The target was a LIM zinc-binding domain-containing protein from Bacillales.

Target sequence: MDVNKKWLSIPKEFRSQLRKNVFCTKCKDAVTIESFTIEDHQFGIVLHGKCQQCGHEVARVVEAE

Starting nanobody (VHH) binder, numbered sequentially along the chain: EVQLVESGGGLVQPGGSLRLSCAASGRTLDHFNMAWYRQAPGKGRELVAGIDIFALTIYADSVKGRFTISRDNAKNTLYLQMNSLRPEDTAVYYCVAREGRGNTVVFSSSGKLGYWGQGTLVTVSS

In silico complex, binder last:
């Protein structure tokens, strides 16, 4: 399955939370991921982008079936 | 190997509260992403709430503000506090754990990913 289709298969209510609840190691807190790309992962996808607060690179792994 | 056992289900009136527990054995849960799923009669399994290794939480809109997921790593136990229960919350509730690699969340509607408990029945009825 295409990575964009994997992402969109996750209900919208969860997709919104997953974008806003990304751990940033620099801020030591949950942040919103900006300018993210969707990459393939063994059992799902990775959102890879930047911390909205500080610009540090952040990632969110989402495993789905 | 991880074994998960849910408890705390039962019959409760609308508006009532229940606290579900999920005791884990075999391995400590501190490196696991965890979730509660539920399956109502005649429906598929749906994600209720999740908590990752950084303690970041997600909730289904239908339970947001009423349910709280938490865990106690010292007791190797996951919890779901359910308040303001409705008949629509009637379901078998399942605890799920999957070993996390950093910033990971798991969605497993088919039961193929992660370790699953056998479930605990919650019935909300007057």
């Amino acid at each position: 399955m295409d990575v964009n289709k994997k992402w969109l298969s996750i209900p919208k209510e969860f997709r919104s939370q997953l974008r806003k609840n990304v751990f940033c190691t620099k801020c030591k807190d949950a942040v919103t991921i900006e300018s993210f790309t969707i990459e393939d992962h063994q059992f799902g996808i990775v959102l890879h982008g930047k911390c909205q607060q500080c610009g540090h690179e952040v990632a969110r792994v989402v495993e789905a079936e | 190997e991880v074994q998960l056992v849910e408890s705390g289900g039962g019959l409760v009136q609308p508006g009532g509260s229940l606290r579900l527990s999920c005791a884990a054995s075999g391995r400590t849960l501190d490196h696991f992403n965890m979730a509660w799923y539920r399956q109502a009669p005649g429906k598929g399994r749906e994600l209720v709430a999740g908590i990752d290794i950084f303690a970041l939480t997600i909730y289904a809109d239908s339970v947001k503000g009423r349910f709280t997921i938490s865990r106690d790593n010292a007791k190797n136990t996951l919890y779901l506090q359910m308040n303001s229960l409705r008949p629509e919350d009637t379901a078998v509730y399942y605890c799920v754990a999957r070993e996390g690699r950093g910033n990971t969340v798991v969605f497993s509607s088919s039961g193929k990913l992660g370790y699953w408990g056998q479930g605990t029945l919650v019935t909300v009825s007057s």

All structures and outcomes here came from calculation, not from measurement.

Trial 1 combined Y59H, G111R and L113I in the starting binder, and predicted binding was weaker. Originally, binder Tyr59 had made a backbone hydrogen bond to target Gln17, while binder Gly111 and Leu113 had done the same with target Glu65. The leucine had also rested against target Phe43, Glu63, Ala64 and Glu65. The variant could not be placed reliably on the target, and no single replacement could be blamed. The starting design remained the current lead.

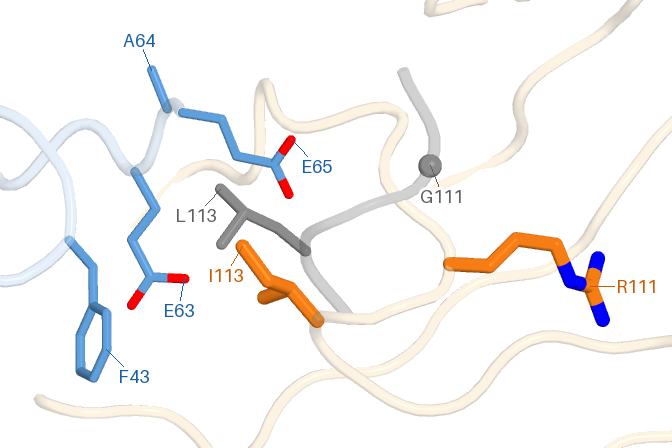
L113I and G111R beside target Phe43, Glu63, Ala64 and Glu65, with old side chains in gray, new ones in orange and target residues in blue. The close-ups each come from a single predicted structure, whose polar contacts are dashed; the text follows the consensus of the predictions, so the two can differ.

In trial 2, G111P gave a predicted loss. Proline at this CDR3 position did not keep glycine's backbone hydrogen bond to target Glu65, and binder Phe107 and Ser108 lost their hydrogen bonds to that residue too. Proline lacks an amide hydrogen and restricts the backbone, which may have kept the loop from turning around the end of the target chain.

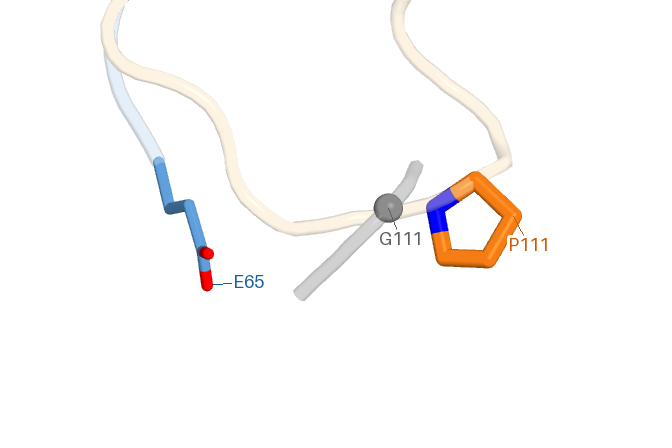
G111P with target Glu65.

R101K, in trial 3, was favored by the calculation and became the current lead. Neither arginine nor lysine at this CDR3 position held a lasting contact with the target. Elsewhere, binder Ile58 gained contact with target Phe14, while the losses included the salt bridge from binder Asp52 to target Arg60. These shifts did not explain the gain.

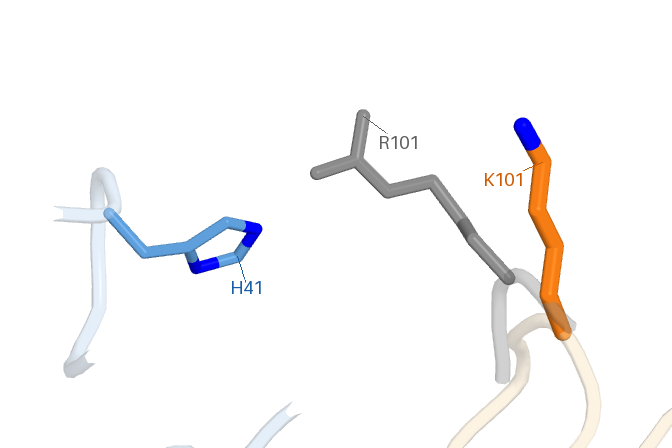
R101K with target His41.

Trial 4 made N103Q in CDR3, and predicted binding was stronger. Both residues paired with the backbone of target Val61 and hydrogen-bonded to that of target Phe23. Glutamine gave up asparagine's hydrogen bonds to target Ala59 and Arg60 but reached the backbone of target Asn21. Binder Asp52 also recovered its salt bridge, and binder Val105 met target Val62. The extra methylene probably let the neutral amide find a better position. The replacement was carried forward.

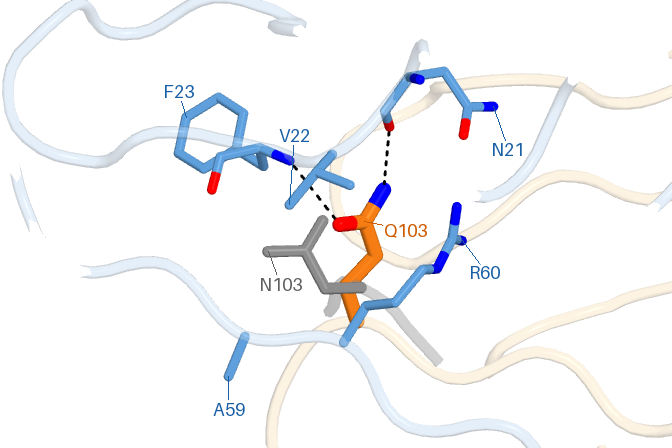
N103Q among target Asn21, Val22, Phe23, Ala59 and Arg60.

Trial 5 changed CDR2 with D52Q, F54M and L56Q, for a large predicted loss. Binder Gln52 offered target Arg60 a hydrogen bond in place of a salt bridge, and binder Met54 still touched target Phe23. Binder Gln56 also stayed against Phe23 but exchanged target Ala30 for Asn21. Either the missing charge or poorer hydrophobic cover of Phe23 could have contributed, though the trial did not separate them.

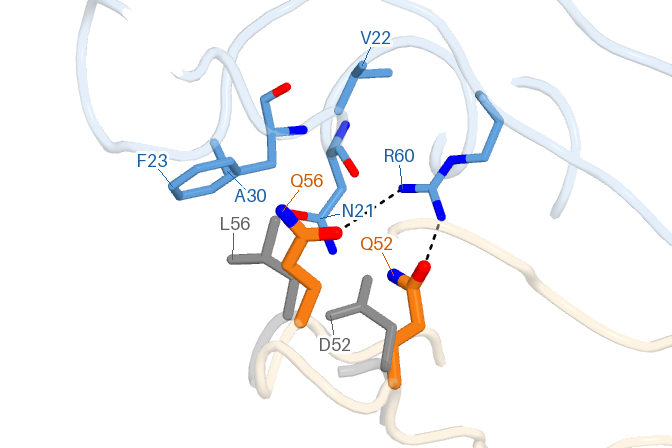
L56Q and D52Q with target Asn21, Val22, Phe23, Ala30 and Arg60.

With G111H in trial 6, predicted binding was much weaker. Binder Gly111 only grazed target Glu65 in the current lead, and histidine found no consistent partner. As with proline, the backbone hydrogen bond between binder Phe107 and target Glu65 disappeared. This suggested that glycine mattered more for the loop shape it allowed than for its own contact.

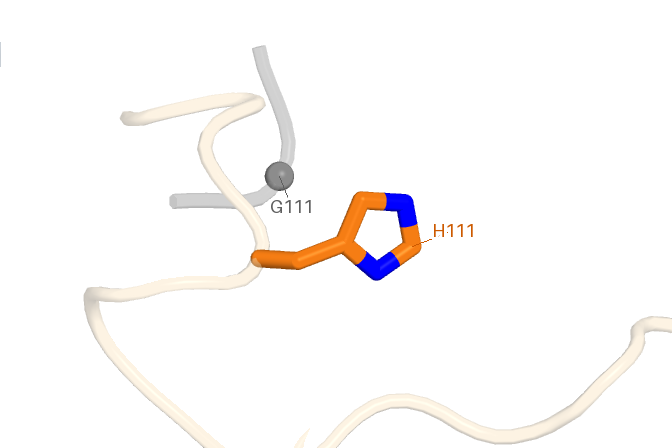
G111H, with the old binder laid onto the new pose and no target residue near enough to draw.

Trial 7 tested G111V, which the calculation strongly disfavored. Valine lost glycine's light touch on target Glu65, and binder Phe107 again lost its backbone bond there. Cyclic, aromatic and branched side chains had now produced the same disruption, consistent with a turn that needed glycine's small size or backbone freedom.

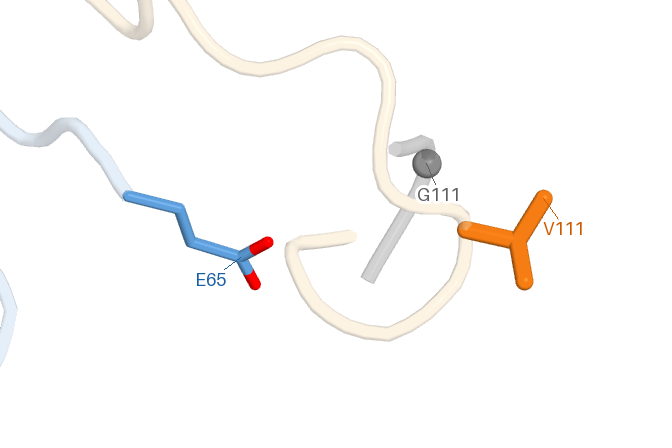
G111V with target Glu65.

F107R brought a large predicted loss in trial 8. Binder Phe107, in CDR3, had sat among target Ile10, the helix residues Phe14 and Leu18, and the strand residues Val62 and Ala64, while its backbone paired with target Glu63 and Glu65. The arginine variant yielded no dependable model of the complex. A charged group was presumably a poor match for such a nonpolar pocket.

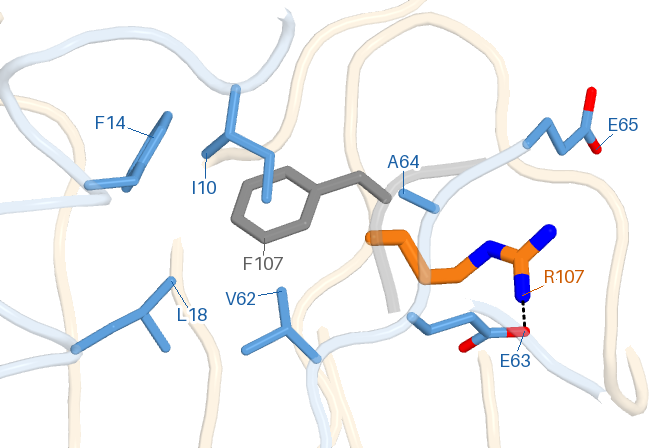
F107R with target Ile10, Phe14, Leu18, Val62, Glu63, Ala64 and Glu65.

Trial 9 introduced T57P in CDR2, a predicted gain that passed into the current lead. Proline kept threonine's backbone hydrogen bond to target Asn21, as its carbonyl could still serve as an acceptor. No contact was added, and the salt bridge from binder Asp52 to target Arg60 was lost, so contacts alone did not account for the result. Proline may have stiffened the backbone in a shape suited to the target.

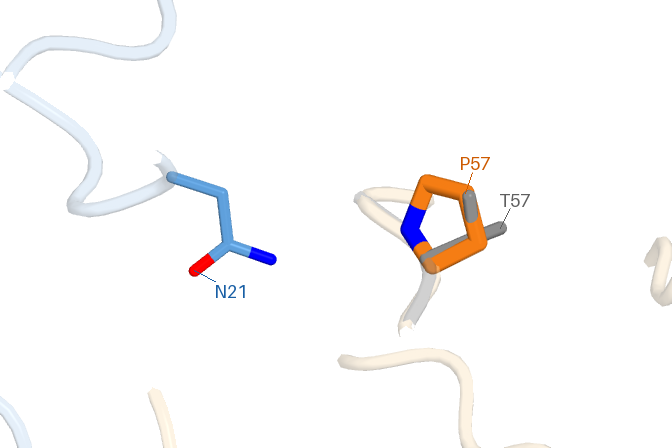
T57P with target Asn21.

In trial 10, K101R left predicted binding essentially unchanged, and the binder kept Lys101. Once again, neither side chain engaged the target consistently. Because reversing trial 3 carried no clear cost, any advantage of lysine seemed uncertain or dependent on the rest of the sequence.

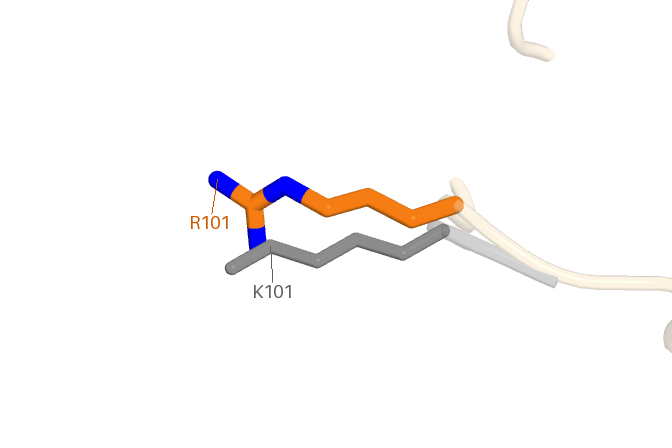
K101R, with no target residue near enough to draw.

Trial 11, F107H, made predicted binding much weaker. Histidine merely brushed target Glu65, retaining neither phenylalanine's hydrophobic contacts nor its backbone pairing. In CDR2, binder Leu56 also parted from target Phe23, and binder Ile58 from target Leu18. Taken with the arginine result, this implied that the pocket needed a large nonpolar group, and that a smaller, polar ring could not stand in.

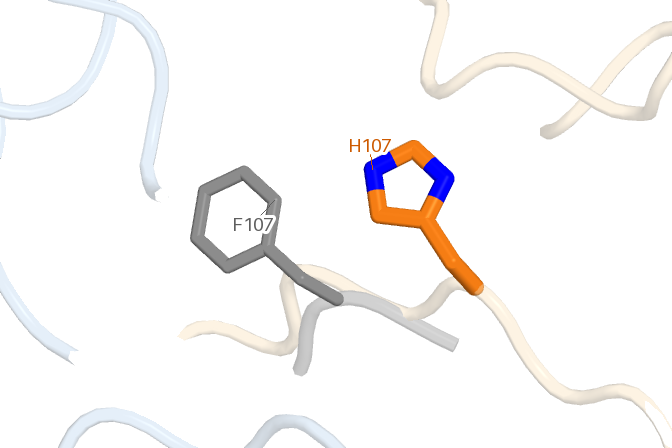
F107H, with the old binder superimposed on the new pose and no target residue within drawing range.

R98W was disfavored by the calculation in trial 12. Binder Arg98, near the start of CDR3, had formed a salt bridge with target Glu63, whereas tryptophan made no persistent contact. Binder Val106 came against Glu63, but that apparently did not make up for removing the positive charge opposite this acidic residue.

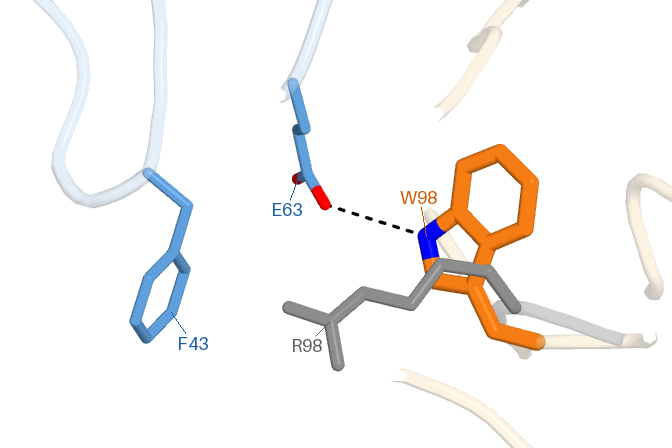
R98W with target Phe43 and Glu63.

Trial 13 combined N33S, R98K and K112I; predicted binding was stronger, and all three entered the current lead. Binder Lys98 kept the salt bridge to target Glu63 and also lay against that residue and target Phe43. Binder Ile112 preserved lysine's contact and backbone hydrogen bond with target Glu65, while position 33, in CDR1, had no regular target partner before or after. The bridge from binder Asp52 to target Arg60 returned as well. The closer fit of Lys98 was a plausible contributor, but no replacement was tested alone.

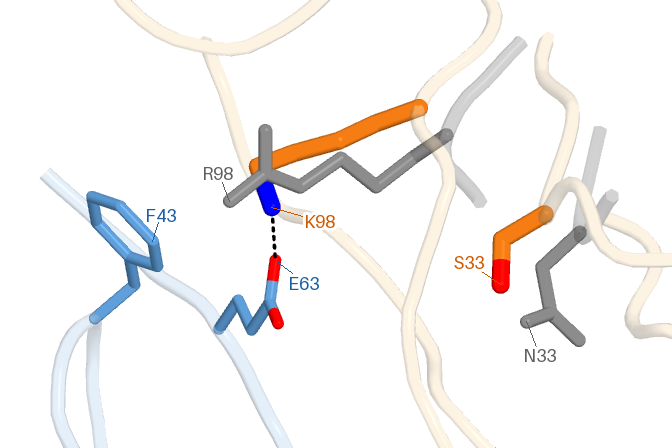
R98K and N33S with target Phe43 and Glu63.

S110I, in trial 14, made no appreciable difference to predicted binding and was not kept. Binder Ser110 in CDR3 had hydrogen-bonded to target Glu65. Isoleucine bonded to it through the backbone and leaned against it, while binder Ile112 ceased to do the latter. One contact may simply have offset the other, and the serine hydroxyl appeared dispensable.

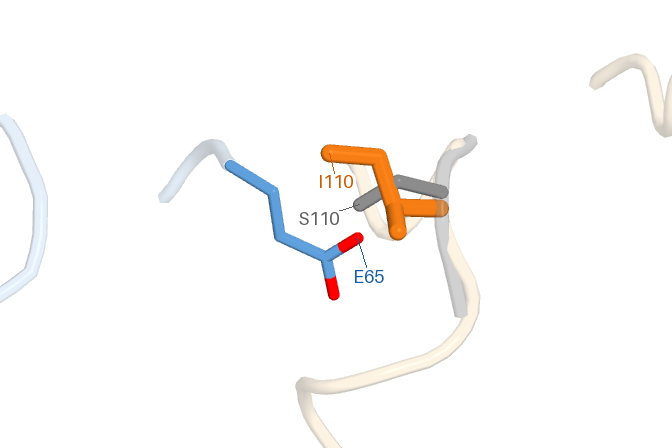
S110I with target Glu65.

Trial 15 made Q103R and produced a large predicted loss. Binder Gln103 had hydrogen-bonded to the target backbone at Asn21, Phe23 and Val61. Arginine still touched Phe23 but made none of those bonds, and it brought a positive charge close to target Arg60. Binder Phe54 and Leu56 also lost their hold on target Phe23. Repulsion and excess length probably unsettled a site that had accommodated both neutral amides.

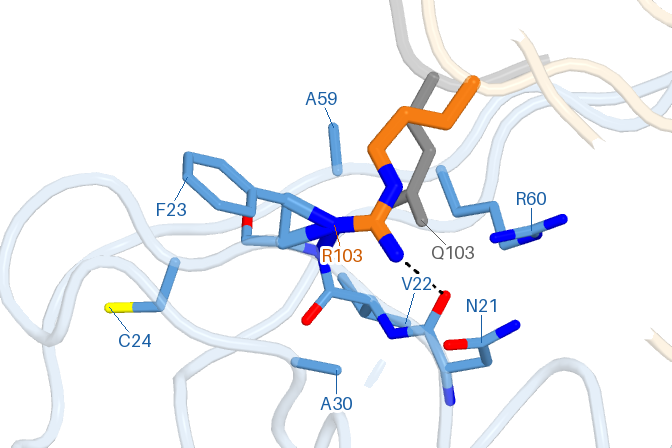
Q103R among target Asn21, Val22, Phe23, Cys24, Ala30, Ala59 and Arg60.

In trial 16, P57D was strongly disfavored by the calculation. The backbone hydrogen bond to target Asn21 survived, as it had with threonine and proline, so it could not explain their ranking. Elsewhere, binder Gln103 lost its bond to Asn21, and binder Val105 and Val106 lost contact with target Val62 and Glu63, respectively. Giving up proline's rigidity while adding a charge may have disturbed how CDR2 and CDR3 sat together.

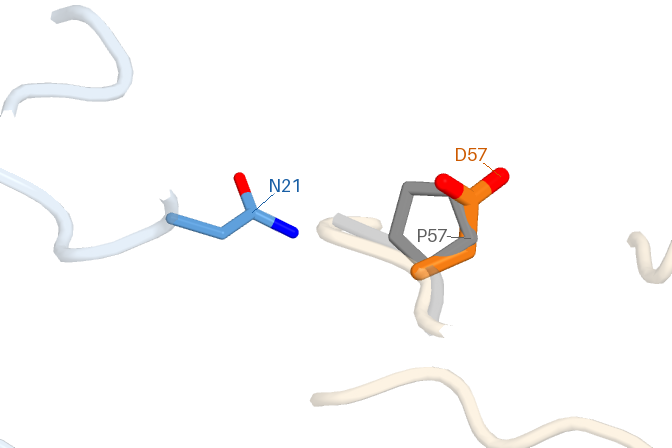
P57D with target Asn21.

With F54I in trial 17, predicted binding was much weaker. Both side chains touched target Phe23, and the only contact lost was between binder Ile112 and target Glu65, leaving the size of the effect largely unexplained. A flat aromatic ring may have fitted Phe23 in a way that the shorter, branched isoleucine could not.

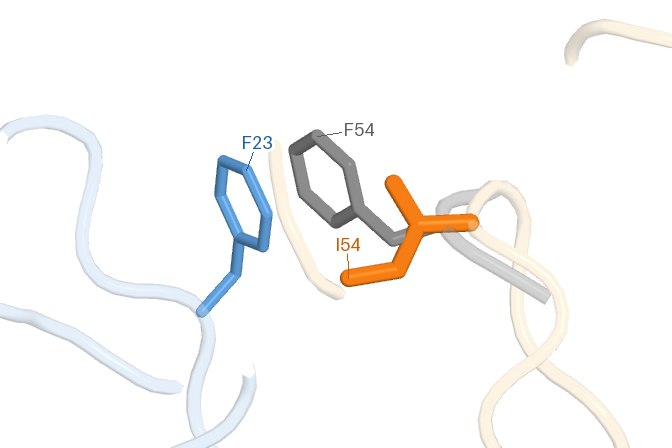
F54I with target Phe23.

Trial 18 joined H31T, G111S and L113D, with a large predicted loss. Binder position 31 in CDR1 lacked a stable target contact in either form. Binder Ser111 only skimmed target Glu65, where glycine had made a backbone hydrogen bond. Binder Leu113 had covered target Phe43, Glu63, Ala64 and Glu65, but aspartate kept just a faint contact with Phe43. An acid likely suited this partly nonpolar, partly acidic surface poorly, although its effect could not be separated from those of the other replacements.

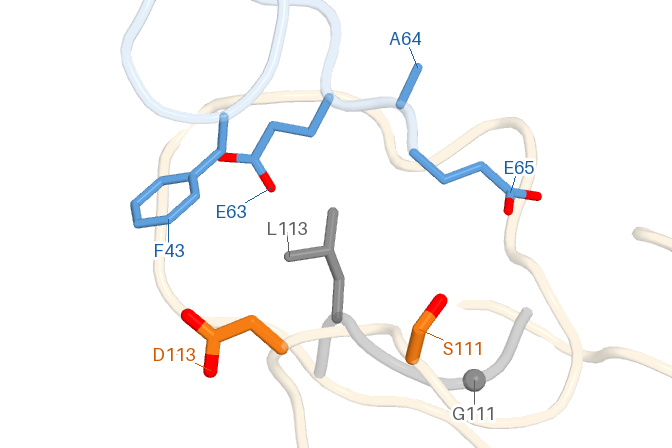
L113D and G111S with target Phe43, Glu63, Ala64 and Glu65.

The best design overall was the one from trial 13, which carried N33S, T57P, R98K, R101K, N103Q and K112I. Its predicted binding was far stronger than that of the starting design, and its interface was modelled with confidence.

Final sequence: EVQLVESGGGLVQPGGSLRLSCAASGRTLDHFSMAWYRQAPGKGRELVAGIDIFALPIYADSVKGRFTISRDNAKNTLYLQMNSLRPEDTAVYYCVAKEGKGQTVVFSSSGILGYWGQGTLVTVSS

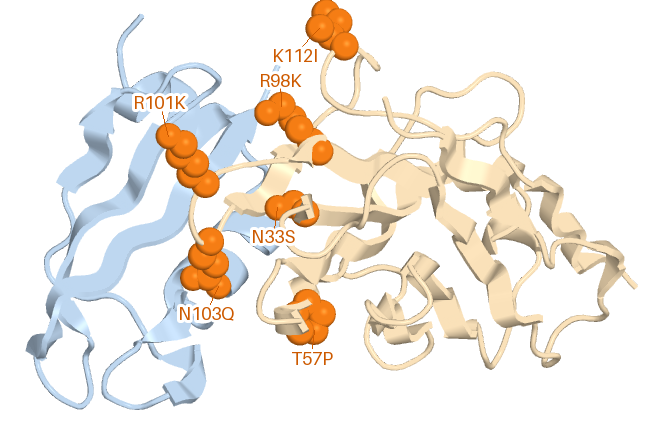
The whole final complex, with the target in pale blue, the binder in pale orange and side chains that differ from the start as orange spheres.

The predictions favored a binder whose CDR3 backbone paired with target Val61, Glu63 and Glu65 through positions 103, 105 and 107. They preferred phenylalanine at binder position 107 for the hydrophobic pocket around target Phe14 and Leu18, glutamine at 103 for the target backbone near Arg60, and a positive residue at 98 opposite target Glu63. Around the end of the target chain, the best design retained Gly111 and the nonpolar Leu113, although the leucine was only ever replaced in combinations.

In CDR2, the calculation favored an aromatic Phe54 against target Phe23 and a rigid Pro57 beside target Asn21, with less direct support for binder Asp52 and Leu56. Binder positions 101 and 110 tolerated the alternatives tried. The changes to avoid, by these predictions, were polar or charged residues at 107, a positive charge at 103, loss of the positive charge at 98, an acid at 57 and probably 113, removal of the ring at 54, and a side chain at 111.